# Side-chain changes in a nanobody modelled against a Fusobacterium FeoA family protein

A phenylalanine on one of the target's helices marks the binding site, where it joins leucine and isoleucine side chains in a hydrophobic patch. Beside the patch run a β-strand and a polar loop bearing an aspartate. The target is a FeoA family protein from Fusobacterium, possibly a single domain of it, and the binder is a 125-residue nanobody (VHH). All structures and outcomes here are computed, and none has been tested by experiment.

Target sequence: MVVPLAFAEQNKYFTIKNINSSSREKITLAEKGICTGNKICLIKNTSDNFIVKIGQCQYVIGFGFARNIMVEC

Starting nanobody sequence: DVQLVESGGGLVQPGGSLRLSCAASGRSISNDIVGWFRQAPGKAREFVVAIIRDASFNDAVSLEGRFTISRDNAKNTVYLQINSLRPEDTAVYYCASIRRSPFLFGSLEELADYWGQGTLVTVSS

Predicted complex (target, then binder):
Amino acid sequence: MVVPLAFAEQNKYFTIKNINSSSREKITLAEKGICTGNKICLIKNTSDNFIVKIGQCQYVIGFGFARNIMVEC
Amino acid sequence: DVQLVESGGGLVQPGGSLRLSCAASGRSISNDIVGWFRQAPGKAREFVVAIIRDASFNDAVSLEGRFTISRDNAKNTVYLQINSLRPEDTAVYYCASIRRSPFLFGSLEELADYWGQGTLVTVSS
């Protein structure tokens, strides 16, 4: 099942299946390792901001990004 | 705008405890993401722990549960409780705040709008 990261379960790793955003936004996300095939973990959901972990790095992302990052559950 | 002032640092023996304070003035930080970072001599600044609303988050494996963040919104202050101190914990400790926005994207460190000047924690060897 493929869902937006914004609605994924906390504290589990998922594989990113696709990113439904502009080419510019995809490049920005990819610079921090958010790209198709990589693993991502949703650490905390506060509705408008999301804490995610990719490898050893943690990032804050807004809902506009998180709703467009599609992950396989 | 907001000013952050850390306090509570000092010289402690291994195994001891300290409570650091991050007092904010100028505006409320109750809705901010507030994080603690540390920088040991000759090393890059590293993330320790952060709090958003009532929940904290950190890299639990690297911190082993020795670092606990809390906030007191009435005092506009965030605390870092450090237990079982080790010589490796010697560093300047900084608090930083991130104003929440639906348009954020980045690491906690690069998104931090405001930083304190730091408080030194020295753990004797």

Residues are numbered sequentially along each chain, with no antibody numbering scheme. In the starting model, the binder's CDR3 hydrogen-bonds to the backbone of target Val60 and Gly62 and lays its Phe105 against the patch around target Phe65. CDR2 rests near target Lys44, Thr46 and Ile51. Each design is made from, and compared with, the working design, meaning the best one so far.

## 1. P102G

The P102G change in CDR3 is expected to hurt. The binder's Pro102 only grazes target Asp48 and the Gly62–Gly64 stretch. Glycine, which has the backbone NH that proline lacks, forms backbone hydrogen bonds with Phe63 and Gly64, and binder Ile52 gains contact with Asn49. However, binder Arg100 loses its hydrogen bonds to Thr46, and Ala55 leaves Lys44. These losses, perhaps with added loop flexibility, may outweigh the gains. Proline stays.

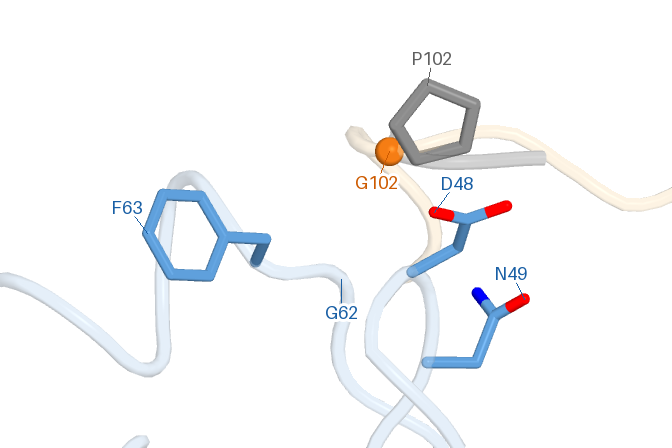
P102G near target Asp48, Asn49, Gly62 and Phe63, with the old side chain in gray, the new one in orange and target residues in blue. The close-ups each come from a single predicted structure, whose polar contacts are dashed; the discussion ignores those that don't recur across predictions.

## 2. L104A

L104A leaves predicted binding about the same. Leu104 in CDR3 rests against target Val60 and makes a backbone hydrogen bond with Gly62. Alanine gives up the packing but keeps the bond, which suggests that the main chain contributes more here than the leucine side chain. The working design retains leucine.

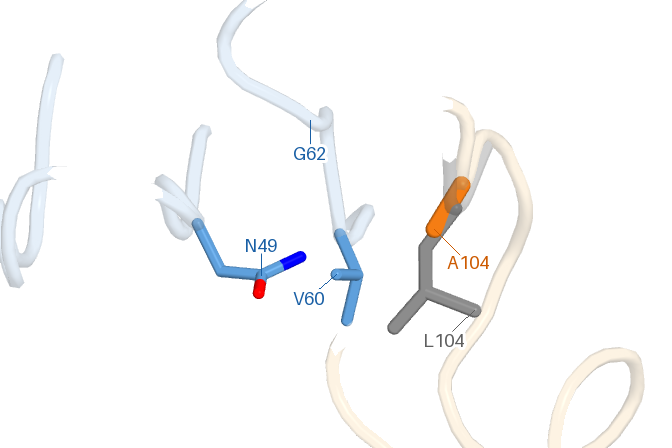
L104A with target Asn49, Val60 and Gly62.

## 3. F105W

With F105W, the predicted effect is strongly negative. The binder's Phe105 nestles among target Thr28, Leu29, Lys32, Ile34, Ile61 and Phe65. The tryptophan variant cannot be placed on the target with confidence, so its contacts are unknown. The larger indole plausibly exceeds the room available, and the change is dropped.

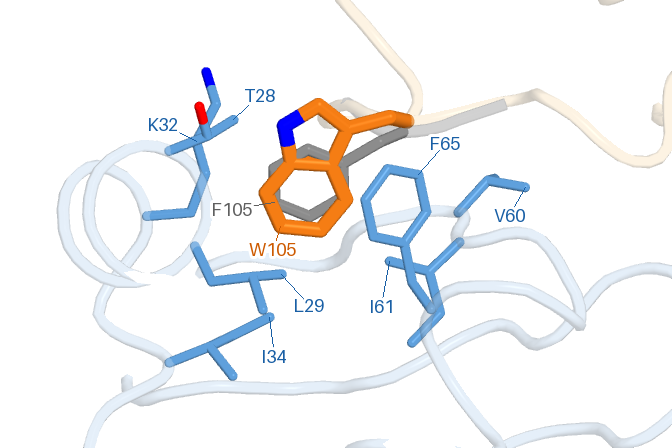
F105W among target Thr28, Leu29, Lys32, Ile34, Ile61 and Phe65.

## 4. F105Y

F105Y gives a far poorer predicted binder, again without a reliable binding mode. Tyrosine adds only a hydroxyl to the ring. In the largely nonpolar pocket around target Leu29, Ile34 and Phe65, that group may find neither space nor a hydrogen-bond partner. Phe105 remains.

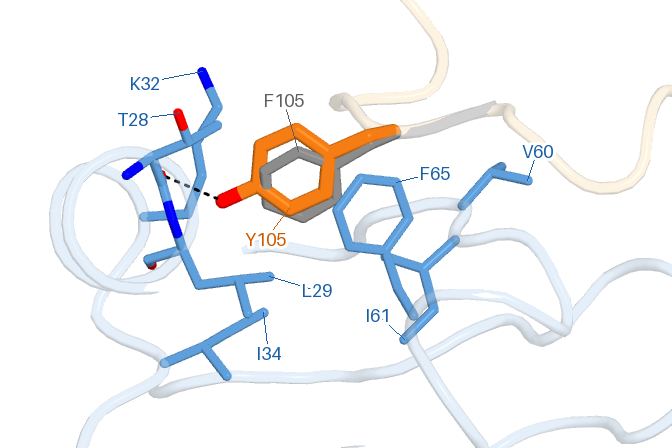
F105Y beside target Leu29, Lys32, Ile34, Ile61 and Phe65.

## 5. R100Y

R100Y is expected to hurt. Arg100 in CDR3 forms a salt bridge with target Asp48 and hydrogen-bonds to Thr46, including its backbone. Tyrosine merely lies against Asp48 and Asn49. Elsewhere, binder Ile52 and Phe103 gain contacts with target Ile51 and Gly64, respectively, while binder Ile33 loses Val60. The acidic loop appears to favor a charged hydrogen-bond donor over an aromatic ring, and arginine stays.

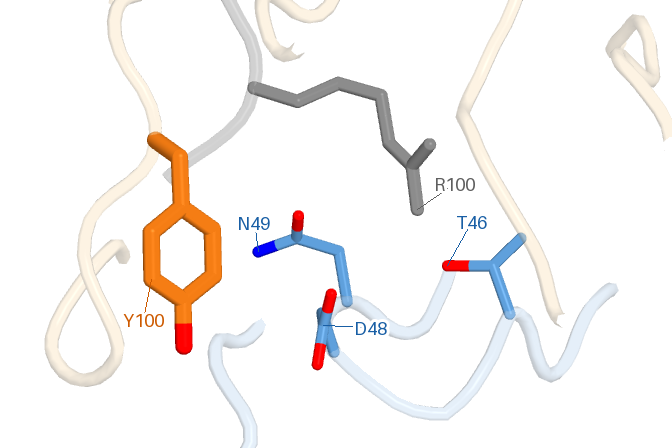
R100Y at target Thr46, Asp48 and Asn49.

## 6. P102I

The predicted effect of P102I is positive. Where proline makes only glancing contact, isoleucine forms backbone hydrogen bonds with target Phe63 and Gly64 and packs against Asp48 and Phe63. Binder Ala55 loses its contact with Lys44. Glycine makes the same backbone bonds without benefit, so the advantage probably depends on adding a hydrophobic side chain that also restrains the loop. P102I enters the working design.

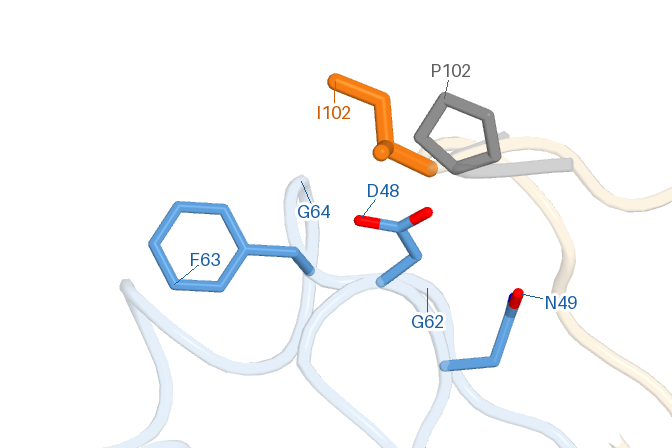
P102I with target Asp48, Asn49, Gly62, Phe63 and Gly64.

## 7. G106D, S107A and L111T

Together, G106D, S107A and L111T are expected to hurt greatly. In the working design, these CDR3 residues line a target strand: Gly106 makes a backbone hydrogen bond with Val60, Ser107 touches Tyr59, and Leu111 packs against Val60. The variant has no dependable pose. Crowding by aspartate or the loss of hydrophobic cover could be responsible, but the effects cannot be separated. None of the changes is kept.

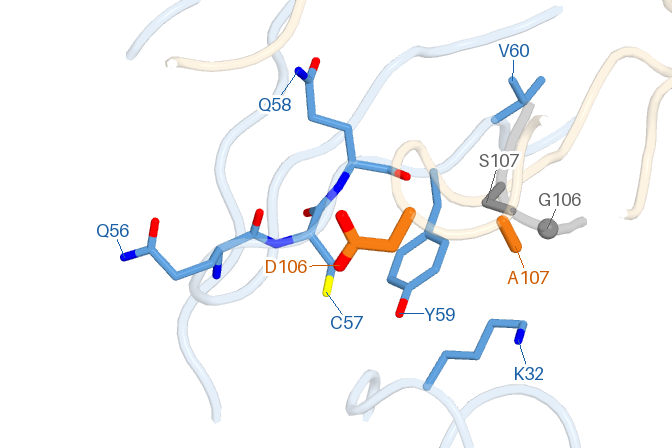
G106D and S107A, with the variant laid onto the earlier design's pose, near target Lys32, Gln58, Tyr59 and Val60.

## 8. I52F, F105I and G106S

Combining I52F, F105I and G106S produces a much poorer predicted binder. Beforehand, Ile52 in CDR2 contacts target Thr46 and Asn49, Phe105 occupies the hydrophobic pocket, and Gly106 pairs with the Val60 backbone. No convincing complex emerges afterwards. With separate parts of the interface altered at once, this design alone cannot assign the cause, and the set is discarded.

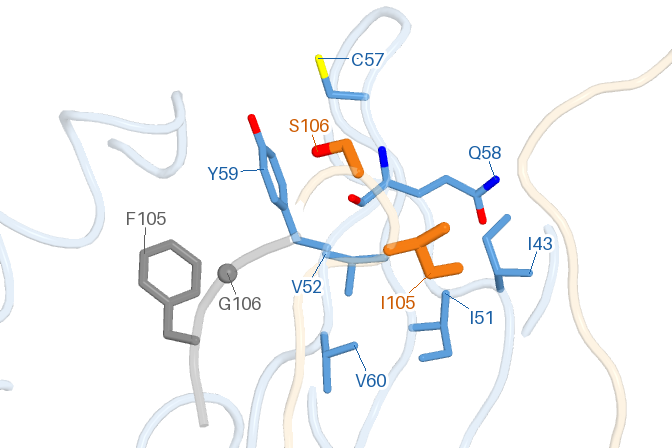
F105I and G106S, with the variant laid onto the earlier design's pose, shown with target Ile51, Gln58, Tyr59 and Val60.

## 9. L111I

L111I has an essentially neutral predicted effect. Both leucine and isoleucine at this CDR3 position pack against target Val60. The contact seems to accept either branching pattern in a hydrophobic side chain of this size. Leu111 stays in the working design.

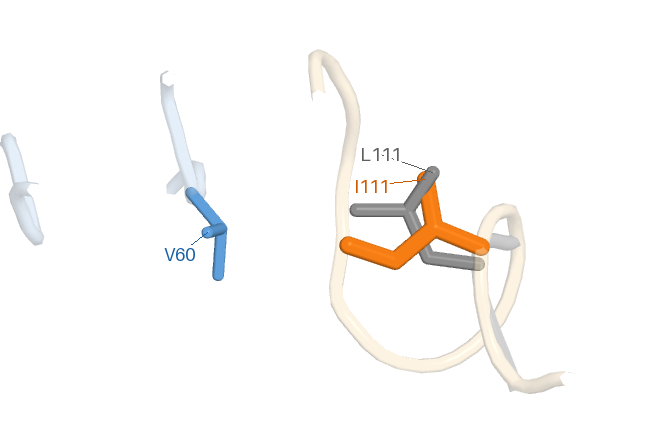
L111I next to target Val60.

## 10. G106V

G106V is expected to hurt severely, and the variant's placement on the target is uncertain. The binder's Gly106 comes close enough to target Val60 for their backbones to hydrogen-bond. A side chain here may obstruct that approach, or the loop may need a conformation that only glycine adopts easily. Either reading fits designs 7 and 8, which also replace this residue. Glycine is retained.

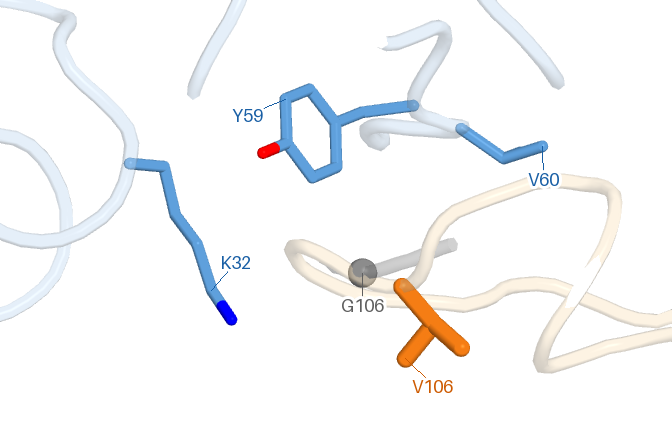
G106V near target Lys32, Tyr59 and Val60.

## 11. F105I

On its own, F105I makes little difference to predicted binding. Isoleucine keeps phenylalanine's contacts with target Thr28, Leu29, Lys32, Ile61 and Phe65, losing only Ile34. The pocket therefore seems to need a nonpolar group of limited size, whether or not it is aromatic. This also points to G106S, I52F or the combination as the problem in design 8. The working design keeps Phe105.

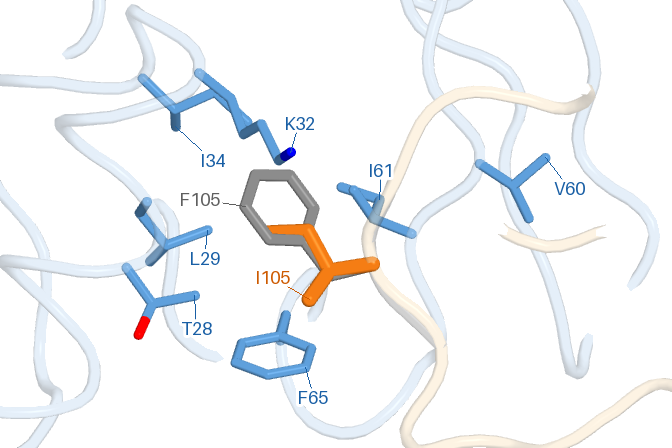
F105I among target Thr28, Leu29, Lys32, Ile34, Ile61 and Phe65.

## 12. L104V

For L104V, the predicted effect is strongly negative. Like alanine, valine keeps the backbone hydrogen bond with target Gly62 and loses leucine's packing against Val60. Binder Ala55 and Arg100 even gain contacts with Lys44 and Asn49, respectively. Since alanine is tolerated, the contacts do not explain the result. Branching at the β-carbon may strain the loop, though this is conjecture. Leucine stays.

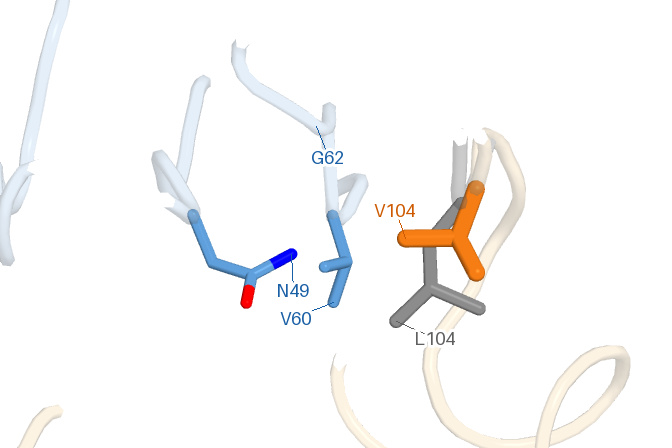
L104V with target Asn49, Val60 and Gly62.

## 13. F57W

F57W, in CDR2, yields a better predicted binder. Phenylalanine packs only against target Ile51. Tryptophan preserves that contact, reaches Lys44 and adds a hydrogen bond to Gln58, while binder Phe103 settles against Gly64. The broader ring, with its NH donor, seems well suited to a strand surface that mixes nonpolar and polar groups. F57W joins P102I in the working design.

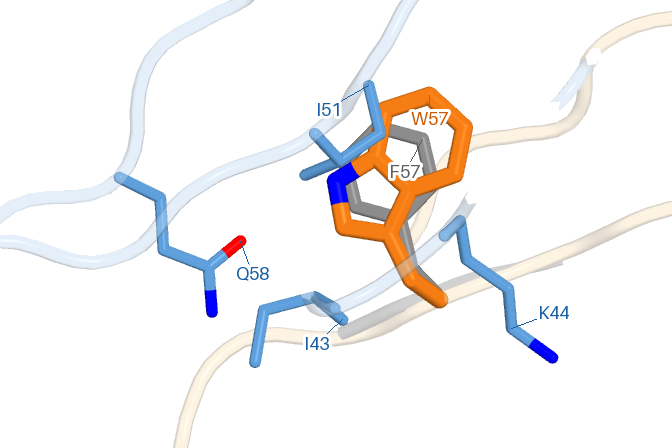
F57W against target Ile43, Lys44, Ile51 and Gln58.

## 14. I102H

I102H is expected to hurt. Histidine retains isoleucine's packing against target Asp48 and Phe63 and its backbone hydrogen bonds with Phe63 and Gly64, and it adds a hydrogen bond to Asp48. The contacts alone do not account for the decline. One possibility is that partly burying a polar ring beside Phe63 costs more than the new bond returns. Ile102 remains.

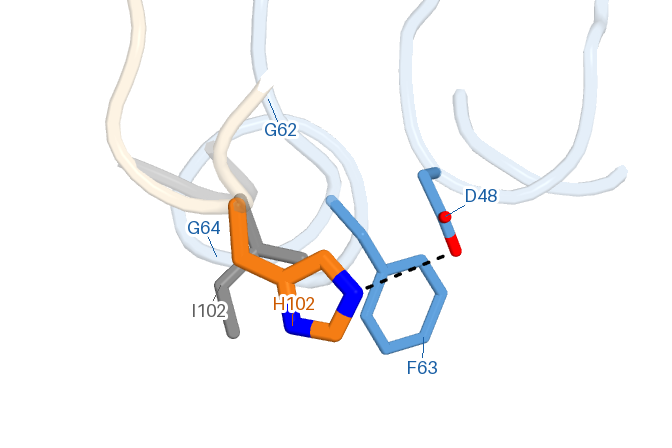
I102H with target Asp48, Gly62, Phe63 and Gly64.

## 15. G106N

With G106N, the nanobody is a far poorer predicted binder and has no trustworthy pose. Asparagine tolerates glycine-like backbone angles better than most residues, yet it fares as badly as valine. A lack of room where the binder's backbone meets target Val60 is thus a likely explanation, and glycine stays.

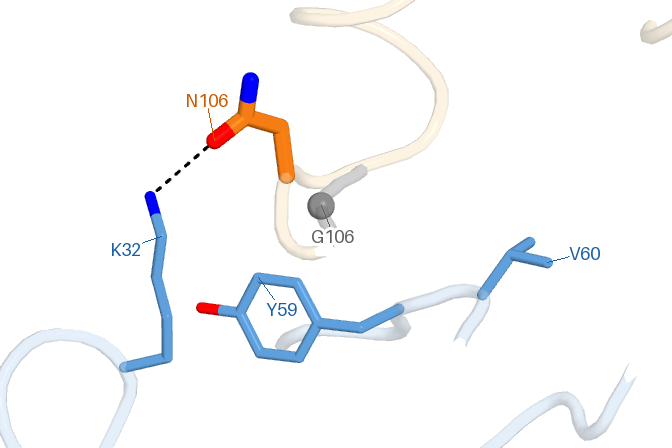
G106N near target Lys32, Tyr59 and Val60.

## 16. A55H, D59G and F103W

A55H, D59G and F103W together are expected to help. In CDR2, Ala55 only brushes target Thr46, whereas histidine packs against both Lys44 and Thr46. Binder Asp59, which forms a salt bridge with target Lys53 in the starting model, by now just skims Gln58, as does the glycine replacing it. In CDR3, tryptophan extends the contact of Phe103 with Gly64 to include Phe65.

Some contacts are lost: binder Trp57 no longer packs against Lys44, Ile102 leaves Asp48, and Arg100 gives up a hydrogen bond to Asn49. The larger rings at 55 and 103 may more than compensate, but no single change can be credited. All three are carried forward.

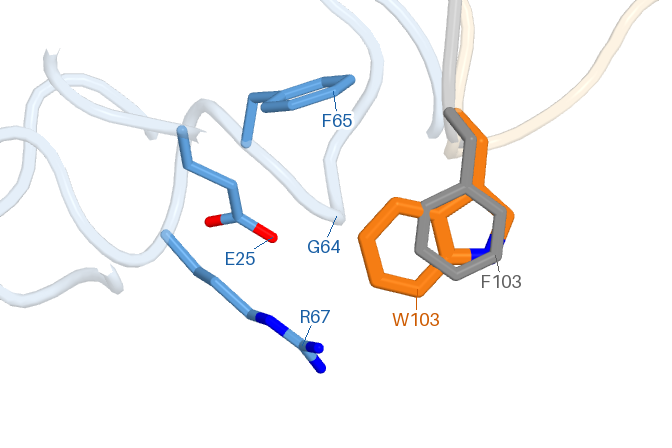
F103W with target Glu25, Gly64, Phe65 and Arg67.

## 17. S101L, L104F and L111H

The joint predicted effect of S101L, L104F and L111H is strongly negative. In the working design, CDR3 residue Ser101 makes a backbone hydrogen bond to target Asn49, Leu104 bonds to the Gly62 backbone, and both Leu104 and Leu111 pack against Val60. The variant's binding mode is unresolved. Added bulk at 101 and 104, or a polar ring beside Val60, could each disturb the loop. The set is not adopted.

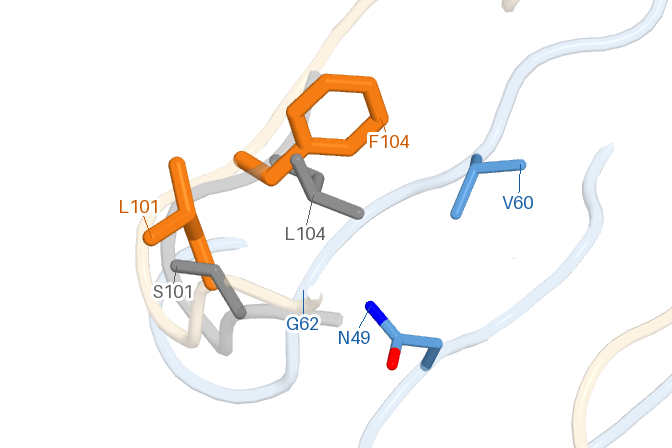
L104F and S101L near target Asn49, Val60 and Gly62.

## The final design and what the target favors

The best design overall is design 16, which carries A55H, F57W, D59G, P102I and F103W. It is a far better predicted binder than the starting nanobody, and its interface is modelled with confidence.

Final nanobody sequence: DVQLVESGGGLVQPGGSLRLSCAASGRSISNDIVGWFRQAPGKAREFVVAIIRDHSWNGAVSLEGRFTISRDNAKNTVYLQINSLRPEDTAVYYCASIRRSIWLFGSLEELADYWGQGTLVTVSS

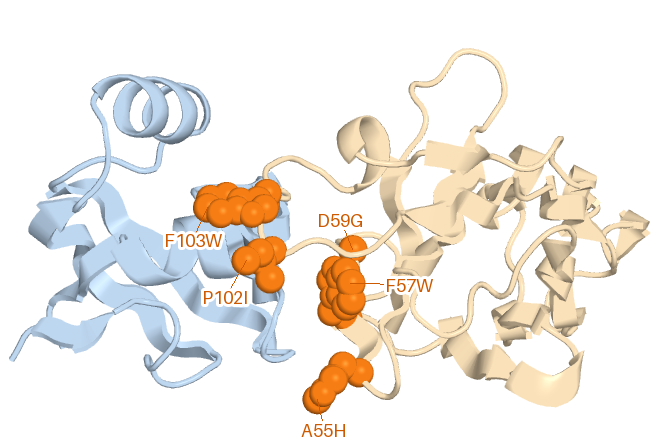
The whole final complex, with the target in pale blue, the binder in pale orange and the side chains that differ from the start as orange spheres.

The predictions favor a CDR3 whose backbone hydrogen-bonds to target Asn49, Val60 and Gly62–Gly64 while placing a nonpolar side chain in the pocket beside Phe65. Phenylalanine or isoleucine serves at binder position 105, and glycine is favored at 106. Isoleucine is preferred at 102, against target Phe63. Near target Val60, leucine or alanine suits position 104, and leucine or isoleucine suits 111.

Around this core, the models favor arginine at 100, opposite target Asp48. Binder Arg53 also forms a salt bridge with Asp48, as Glu110 does with target Lys32, though neither is varied here. Tryptophan at 57 suits target Ile51 and Gln58, while His55, Gly59 and Trp103 are supported only as a group.

The predictions argue against replacing Gly106, and against tryptophan or tyrosine at 105, valine at 104, glycine or histidine at 102, and tyrosine at 100. An added hydrogen bond is not enough by itself to improve predicted binding to this target.